# Designing a minibinder against bacterial archease

This site on bacterial archease poses a mixed chemical problem. Nonpolar side chains lie among polar and acidic groups on a set of strands, beside a stretch rich in arginine and lysine, so a binder has to cover greasy surface while accommodating the charges around it. All structures and binding outcomes here are computed rather than measured.

Target sequence: MIPYEFIEHTADIGIKVKGDSPQDVFIDAARGMFNIIADTRRIKPKEQIEITQEAQGYDELLRGWLSELLYQFSVSGIVFNEFSIQSLSPDAVKAIAWGERAPGQIKTEIKAVTYHELEFKQTKDGYEARVIFDV

Starting binder, 70 residues: DLEAEVDQLVANFGLFVKTSSGDLEYLVDRGLYWMESFLRSSGLDDEEREKLFERLYARFEAILEERAAQ

Backbone model:
């Protein structure tokens, strides 16, 4: 008998984000995603990228927004820690993101931004979103 | 090459302020976060960090005042 065994582990992690505006929710969702990926406290806002995404409705647009940022991280190694949204509607976002390459700061690999339980809604006090990541 | 990094940080903050839809209070809060992040990764001792903070603060304040005048 071997002294150890492999166990199957399915680990997803999610965020809930509340904000006074859709822009606040988009920005704070992006911050939440990168705080899962890395310790962003040491990241300098050095490199920048422009982000454009189009979708049908805020929930699909939010997933697209986060997915594009995740993609840009995957190809460049840039951990983003600051965001400016230049325009936002239910159908489109135009933004700039800042960060820097920080391979030594990576905590968790996010493989994908999922559709699972994806939600963006208006509440009495503002806006709220839920996003689940495949890790 | 600390001075080049300082100049780049200031230029980047200028663009961030110009392209942000946030109000002044938000931009001030983000500016403080930018300065803190930079100083934490600088490798400078406490005295040097304090001097650099004051210099960064003055440059960031000038950017924010220009934004507020618009």
């Amino acid at each position: 008998m071997i002294p150890y065994e492999f166990i199957e582990h399915t680990a997803d992690i999610g965020i809930k984000v509340k904000g006074d505006s859709p822009q606040d929710v988009f920005i704070d969702a992006a911050r939440g995603m990168f705080n899962i990926i890395a310790d962003t406290r040491r990241i300098k806002p050095k490199e920048q990228i422009e982000i454009t995404q189009e979708a049908q409705g805020y929930d699909e647009l939010l997933r697209g927004w986060l997915s594009e940022l995740l993609y840009q991280f995957s190809v460049s190694g840039i951990v983003f820690n600051e965001f400016s949204i230049q325009s936002l509607s239910p159908d489109a976002v135009k933004a700039i993101a800042w960060g820097e390459r920080a391979p030594g700061q990576i905590k968790t690999e996010i493989k994908a931004v999922t559709y699972h339980e994806l939600e963006f809604k208006q509440t009495k006090d503002g806006y709220e979103a839920r996003v689940i990541f495949d890790v | 090459d600390l001075e080049a990094e300082v100049d780049q940080l200031v230029a980047n903050f200028g663009l961030f302020v110009k392209t942000s839809s946030g109000d002044l209070e938000y931009l001030v809060d983000r500016g403080l976060y930018w300065m803190e992040s930079f100083l934490r990764s600088s490798g400078l001792d406490d005295e040097e960090r304090e001097k650099l903070f004051e210099r960064l603060y003055a440059r960031f304040e000038a950017i924010l005042e220009e934004r507020a005048a618009q």

The binder's first helix sets Asn12, Leu15 and Phe16 against target Trp98. Its second brings Arg30 and Trp34 to target Glu82, and Phe38 to target Lys44. Each trial makes changes to the binder, starting from the best design so far, and is judged against that design.

1. For N12V, the predicted binding verdict is unfavorable. Binder Asn12 hydrogen-bonds to the backbone of target Pro45 and Lys46 while resting on target Trp98. Valine still touches the proline and tryptophan, but its side chain cannot hydrogen-bond, which probably accounts for the loss. Binder Trp34 also parts from target Trp98, and a new hydrogen bond from binder Ser41 to target Lys44 does not compensate.

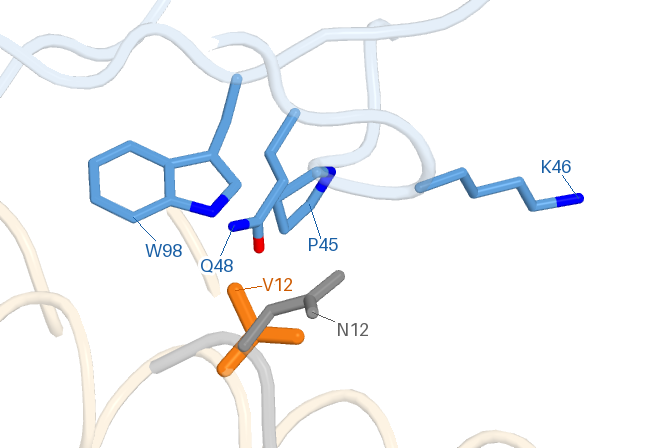
N12V with target Pro45, Lys46, Gln48 and Trp98; close-ups show the old side chain in gray, the new in orange and target residues in blue. Throughout, dashed lines are the polar contacts of just the one model drawn; only those that persist from model to model count as bonds in the text.

2. L15I with R30W has a strongly unfavorable predicted effect. Binder Leu15 lies on target Trp98, and binder Arg30 forms a salt bridge with target Glu82 despite the nearby positive charge of target Arg31. The variant cannot be placed reliably. Removing the bridge is a plausible cause, but the two changes are not separated.

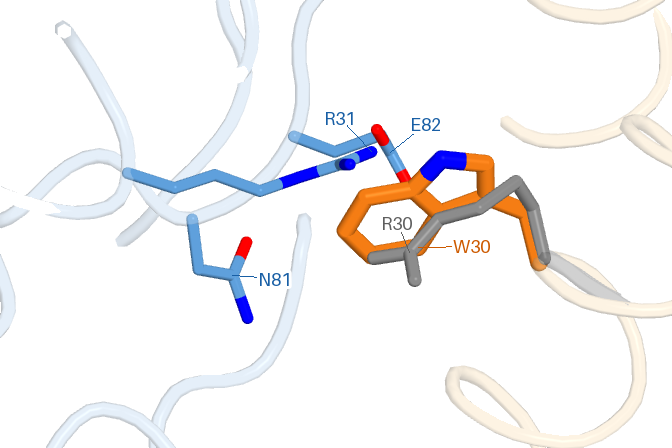
R30W, laid onto the earlier pose, with target Arg31, Asn81 and Glu82.

3. Incorporating F16V and M35A is expected to reduce affinity sharply. Binder Phe16 spans target Glu82, Phe83, Ser84 and Trp98, whereas binder Met35 has no lasting contact. No dependable complex emerges. Valine is probably too small to replace the ring, though alanine might also disturb the binder's own packing.

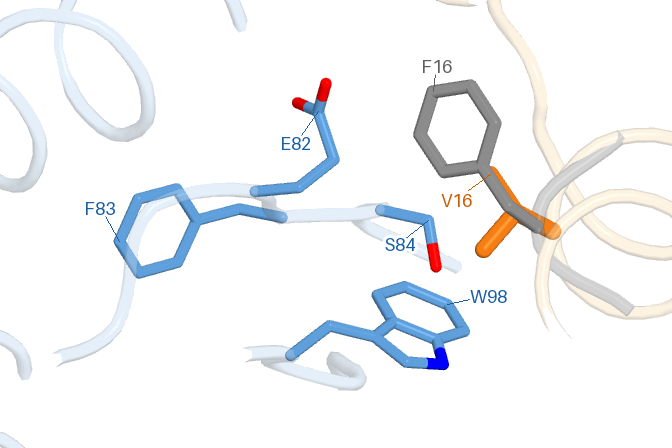
F16V, laid onto the earlier pose, with target Glu82, Phe83, Ser84 and Trp98.

4. For L15T with K18Q, the computed verdict is favorable, and both changes are carried forward. Threonine touches target Trp98 as leucine does, and neither residue at binder position 18 engages the target consistently. A backbone hydrogen bond appears between binder Arg40 and target Arg42, but the contacts at the changed positions do not explain the gain.

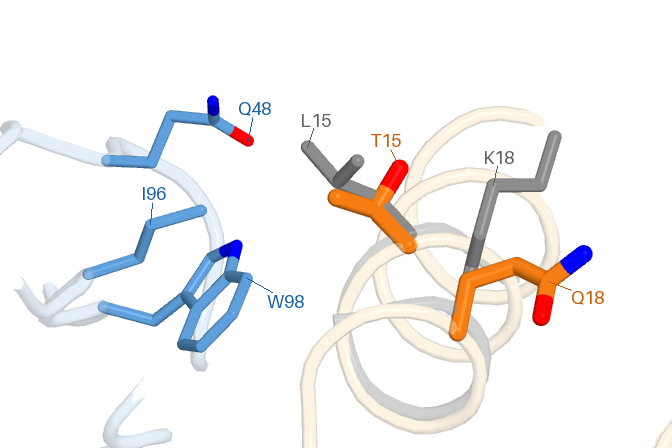
L15T and K18Q with target Gln48, Ile96 and Trp98.

5. L9Y has a favorable modelled effect on binding and is kept. Both side chains lie against target Pro45, and an aromatic face may suit the proline ring better. Elsewhere, binder Tyr33 gains a hydrogen bond to target Asn81, and binder Ser41 meets target Lys44. The gain comes despite binder Arg30, Ser37 and Arg40 giving up contacts with target Arg31, Arg41 and Arg42, respectively.

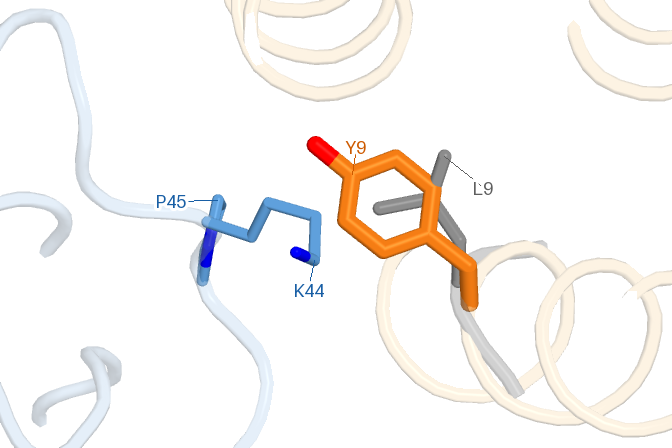
L9Y with target Lys44 and Pro45.

6. Introducing S20K and F38Y is predicted to weaken binding greatly. Ser20, in the binder's loop, only grazes target Ser84, while binder Phe38 leans on target Lys44. The variant has no convincing placement, so contacts cannot tell us whether the long, charged lysine or the added hydroxyl is responsible.

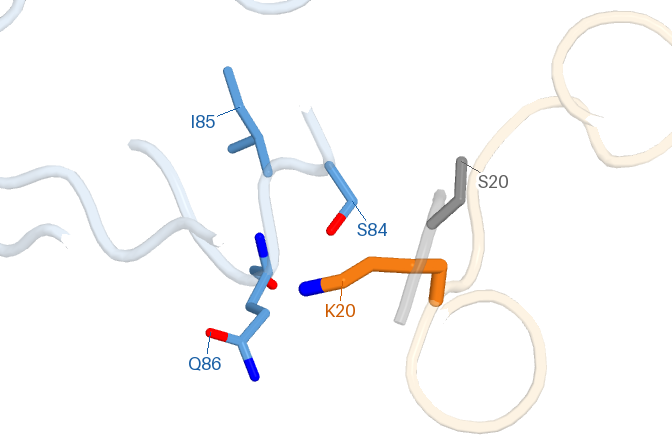
S20K, laid onto the earlier pose, with target Ser84, Ile85 and Gln86.

7. For N12I, F16T and R40W, the predicted verdict is strongly unfavorable. Isoleucine cannot make binder Asn12's hydrogen bond to the backbone of target Lys46, and threonine lacks the ring that binder Phe16 lays across the strands. These look costlier than replacing binder Arg40, which only brushes target Arg41, but the new binding geometry is unresolved.

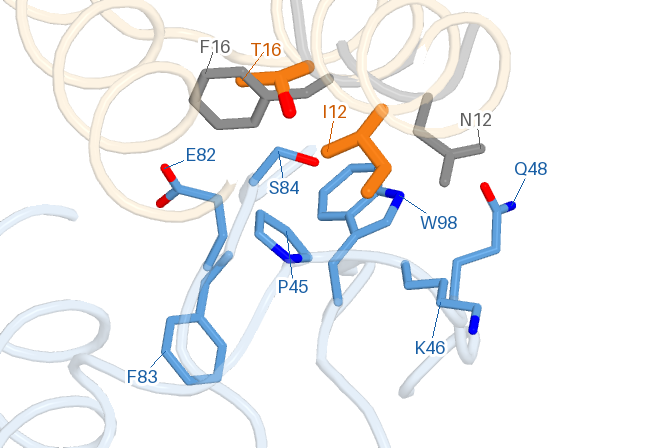
F16T and N12I, laid onto the earlier pose, with target Pro45, Lys46, Glu82, Phe83 and Trp98.

8. S21M, Y33F and S37P together have a favorable computed effect, and all enter the best design so far. Where serine skims target Gln23 and Ile85, binder Met21 settles against them and target Ser87. Binder Phe33 trades a hydrogen bond to target Asn81 for packing against it and target Arg41. Binder Pro37 turns a glancing contact into a closer fit along target Arg42, Ile43 and Lys44, and binder Tyr9 now reaches target Lys46. Broader nonpolar contact is the likely benefit, though no single change can claim it.

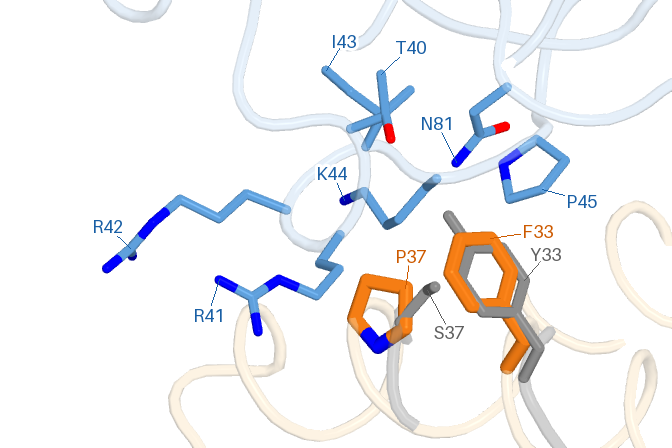
S37P and Y33F with target Arg41, Arg42, Ile43, Lys44 and Asn81.

9. Incorporating F38M is expected to reduce affinity. Phenylalanine rests against target Lys44, which methionine hardly reaches, suggesting that a flat ring better covers the lysine's hydrocarbon stem. Binder Tyr9 also loses target Lys46, and a salt bridge gained between binder Glu5 and target Lys44 does not make up the difference.

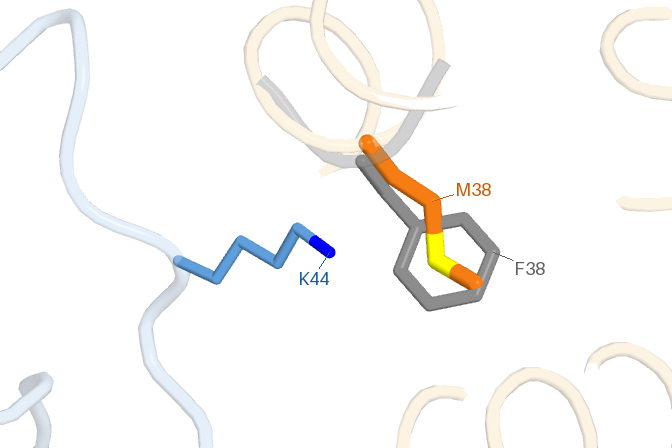
F38M with target Lys44.

10. For S20Y with R30E, the modelled verdict is strongly unfavorable. Glutamate might seem a good partner for target Arg31, but it also puts a negative charge by target Glu82, the salt-bridge partner of binder Arg30. Tyrosine adds bulk where binder Ser20 scarcely meets target Ser84. Either could explain why no reliable complex is found.

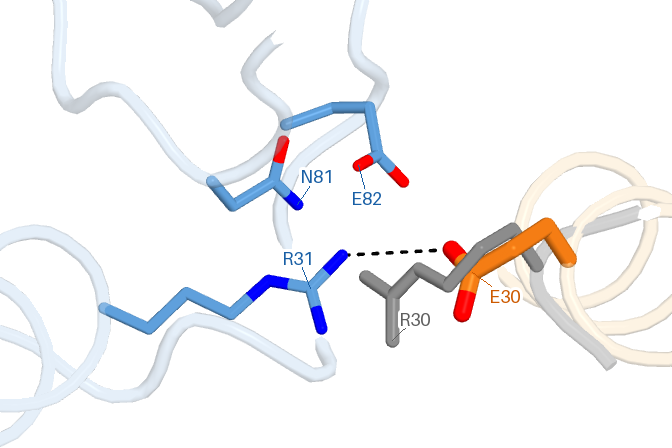
R30E with target Arg31, Asn81 and Glu82.

11. S20E with F38I has a large unfavorable effect on predicted binding. Binder Glu20 gains a hydrogen bond to target Ser84, yet its neighbor Met21 loses target Gln23 and Ile85, and binder Phe16 loses target Phe83. Isoleucine keeps little of the phenylalanine's contact with target Lys44. The lost packing apparently outweighs the new bond.

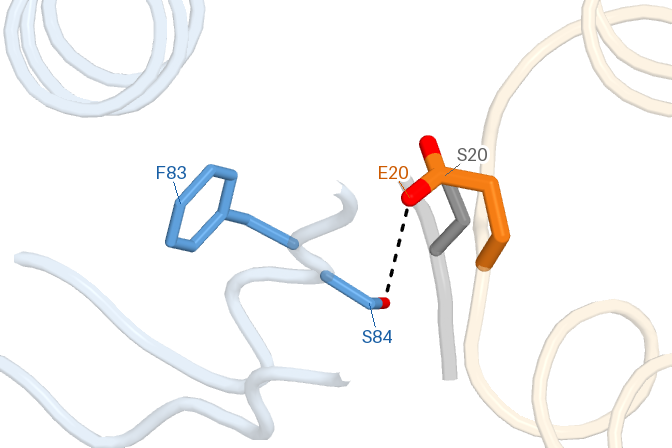
S20E with target Phe83 and Ser84.

12. Introducing N12Q, M21G and F33L is predicted to cut affinity steeply. The longer amide of binder Gln12 hydrogen-bonds to target Trp98 instead of the backbone of target Pro45 and Lys46. Binder Gly21 and Leu33 hold no persistent contacts, giving up the packing around target Ile85 and Asn81. Several parts of the interface thus loosen at once.

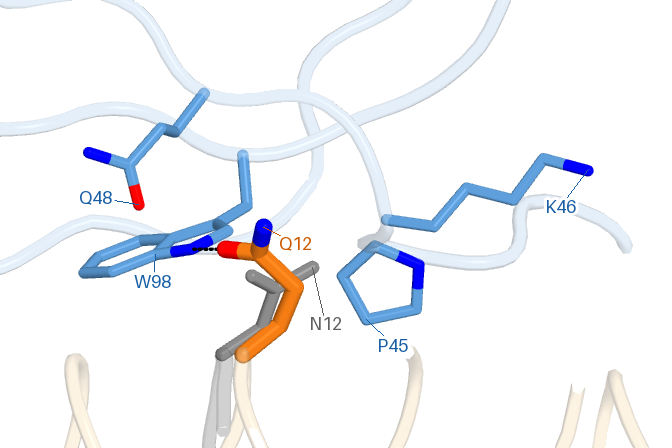
N12Q with target Pro45, Lys46, Gln48 and Trp98.

13. For F16I with P37K, the computed verdict is strongly unfavorable, and the binder's position becomes uncertain. Isoleucine is nonpolar but lacks the broad face that binder Phe16 presents to the strands. Lysine replaces the proline lying along target Arg42, Ile43 and Lys44, bringing positive charge to an already positive patch. Both changes may hurt.

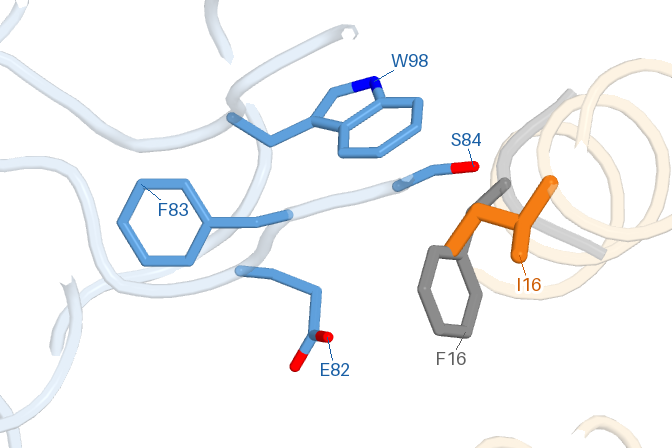
F16I with target Glu82, Phe83, Ser84 and Trp98.

14. S41D has a roughly neutral predicted effect and is not kept. A hydrogen bond to target Lys44 becomes a salt bridge, but the aspartate also sits near target Glu100, so attraction and repulsion may cancel. Elsewhere, binder Arg40 gains a hydrogen bond to the backbone of target Arg41, while binder Asn12 loses its bond to target Pro45.

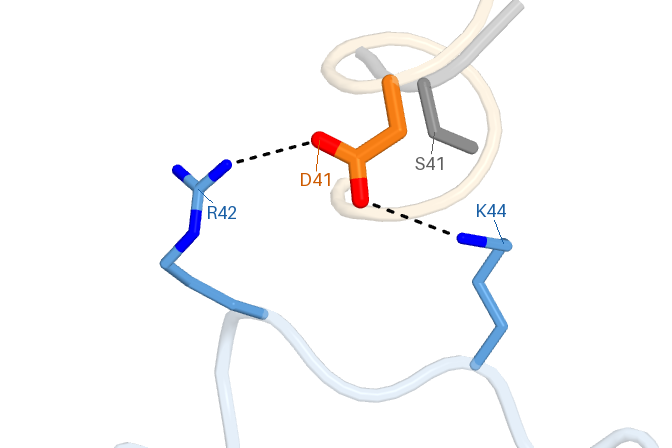
S41D with target Arg42 and Lys44.

15. Incorporating M21R and W34M is expected to lower affinity greatly. Binder Trp34 fits against target Pro45, Glu82 and Trp98 and hydrogen-bonds to the glutamate, a double role that methionine cannot fill. Arginine adds charge where binder Met21 covers target Ile85. With no trustworthy model of this complex, the blame cannot be divided.

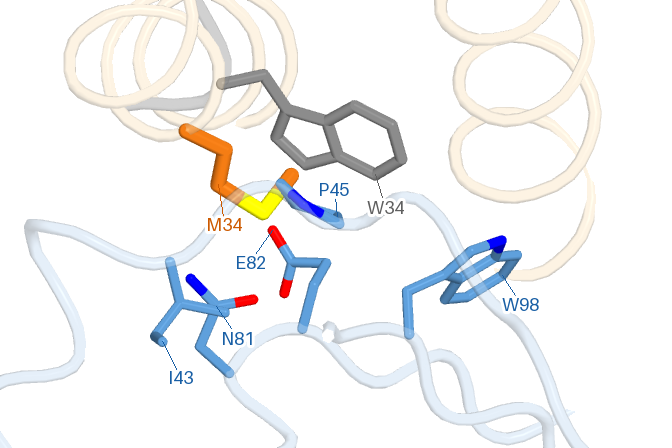
W34M, laid onto the earlier pose, with target Pro45, Glu82 and Trp98.

16. For N12E with T19S, the predicted verdict is strongly unfavorable, with no well-defined binding mode. Glutamate lacks the amide donor that binder Asn12 can offer the target backbone. Binder Thr19 hydrogen-bonds to target Ser84 and touches target Gln86 and Ile96; serine retains the hydroxyl but drops a methyl group that probably helps this packing.

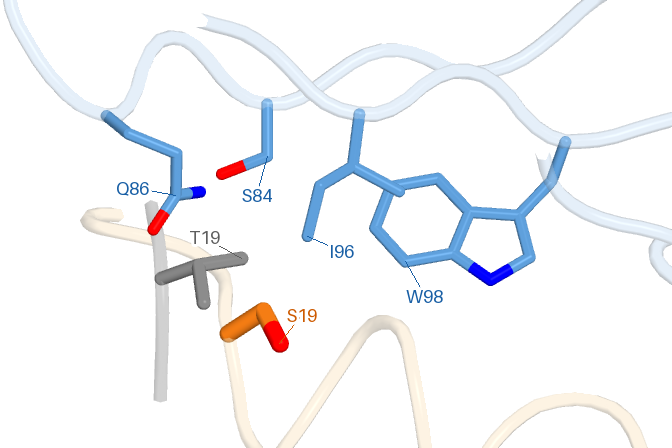
T19S with target Ser84, Gln86, Ile96 and Trp98.

17. T19V, Y26W and R30Q have a strongly unfavorable computed effect. They remove the hydroxyl that binder Thr19 offers target Ser84, the tyrosine that hydrogen-bonds to target Arg31, and the charge that pairs with target Glu82. The variant finds no secure placement, perhaps because these polar links go together.

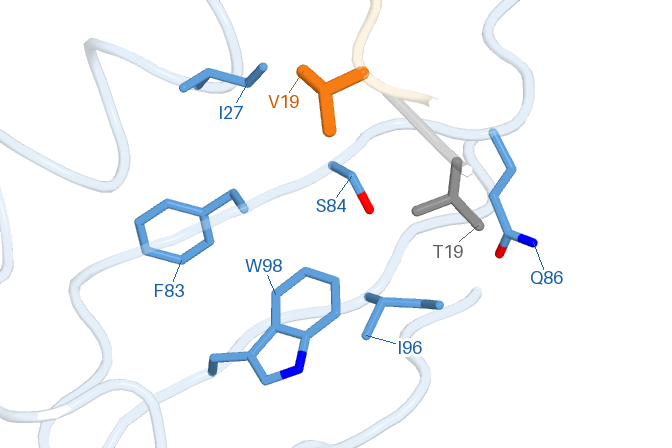
T19V, laid onto the earlier pose, with target Ser84, Gln86, Ile96 and Trp98.

18. Introducing Y9Q and R30D is predicted to reduce affinity severely. Glutamine removes the ring lying along target Lys44, Pro45 and Lys46, and aspartate replaces the salt bridge to target Glu82 with a likely repulsion. This reasoning rests on the old contacts, since the new ones cannot be assigned with confidence.

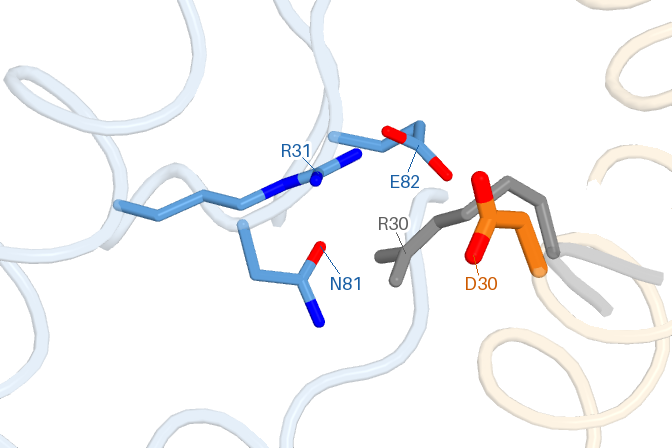
R30D, laid onto the earlier pose, with target Arg31, Asn81 and Glu82.

19. For F16N, Y26L and R30E, the modelled verdict is strongly unfavorable. A small amide replaces the ring against target Trp98, leucine cannot hydrogen-bond to target Arg31, and the charge facing target Glu82 is reversed. No credible arrangement results, and any of the changes could contribute.

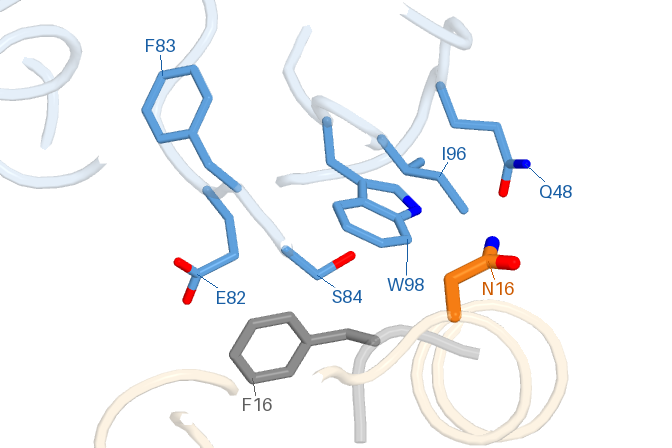
F16N, laid onto the earlier pose, with target Glu82, Phe83, Ser84 and Trp98.

The best design overall comes from trial 8 and carries L9Y, L15T, K18Q, S21M, Y33F and S37P. Its predicted binding is far better than that of the starting design, and its interface is modelled with confidence.

Final sequence: DLEAEVDQYVANFGTFVQTSMGDLEYLVDRGLFWMEPFLRSSGLDDEEREKLFERLYARFEAILEERAAQ

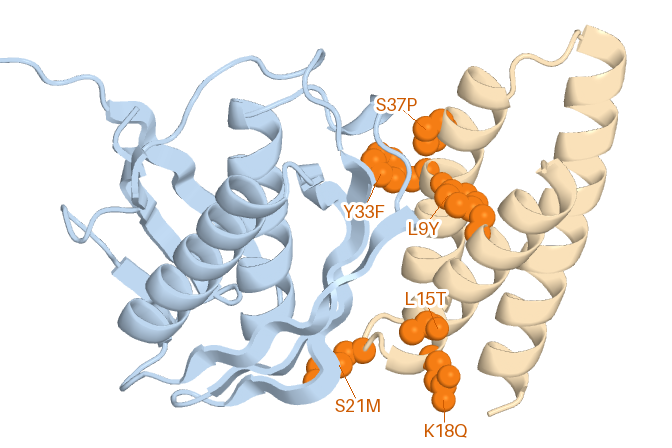
The whole final complex, with the target pale blue, the binder pale orange and side chains that differ from the start as orange spheres.

The predictions favor a binder that gathers aromatic side chains around target Trp98 and supports them with well-placed polar groups. On the binder, that means Phe16 and Trp34 for packing, Asn12 as a short amide reaching the target backbone, Thr19 against target Ser84, Tyr26 against target Arg31, and a positive Arg30 opposite target Glu82. Of these, only Asn12 is tested alone; the case for the rest comes from their contacts and from combined changes.

Around that center, the predictions favor rings at binder positions 9 and 38, against target Pro45 and Lys44, each supported by a single change. They also favor binder Met21, Phe33 and Pro37 as a nonpolar group, and Thr15 and Gln18 as a pair. They argue against shrinking binder Phe16, replacing Asn12, neutralizing or reversing Arg30 and, less certainly, enlarging Ser20. An acid at binder position 41 brings no clear predicted gain: the target's basic stretch seems better served by packing against it than by adding an opposite charge.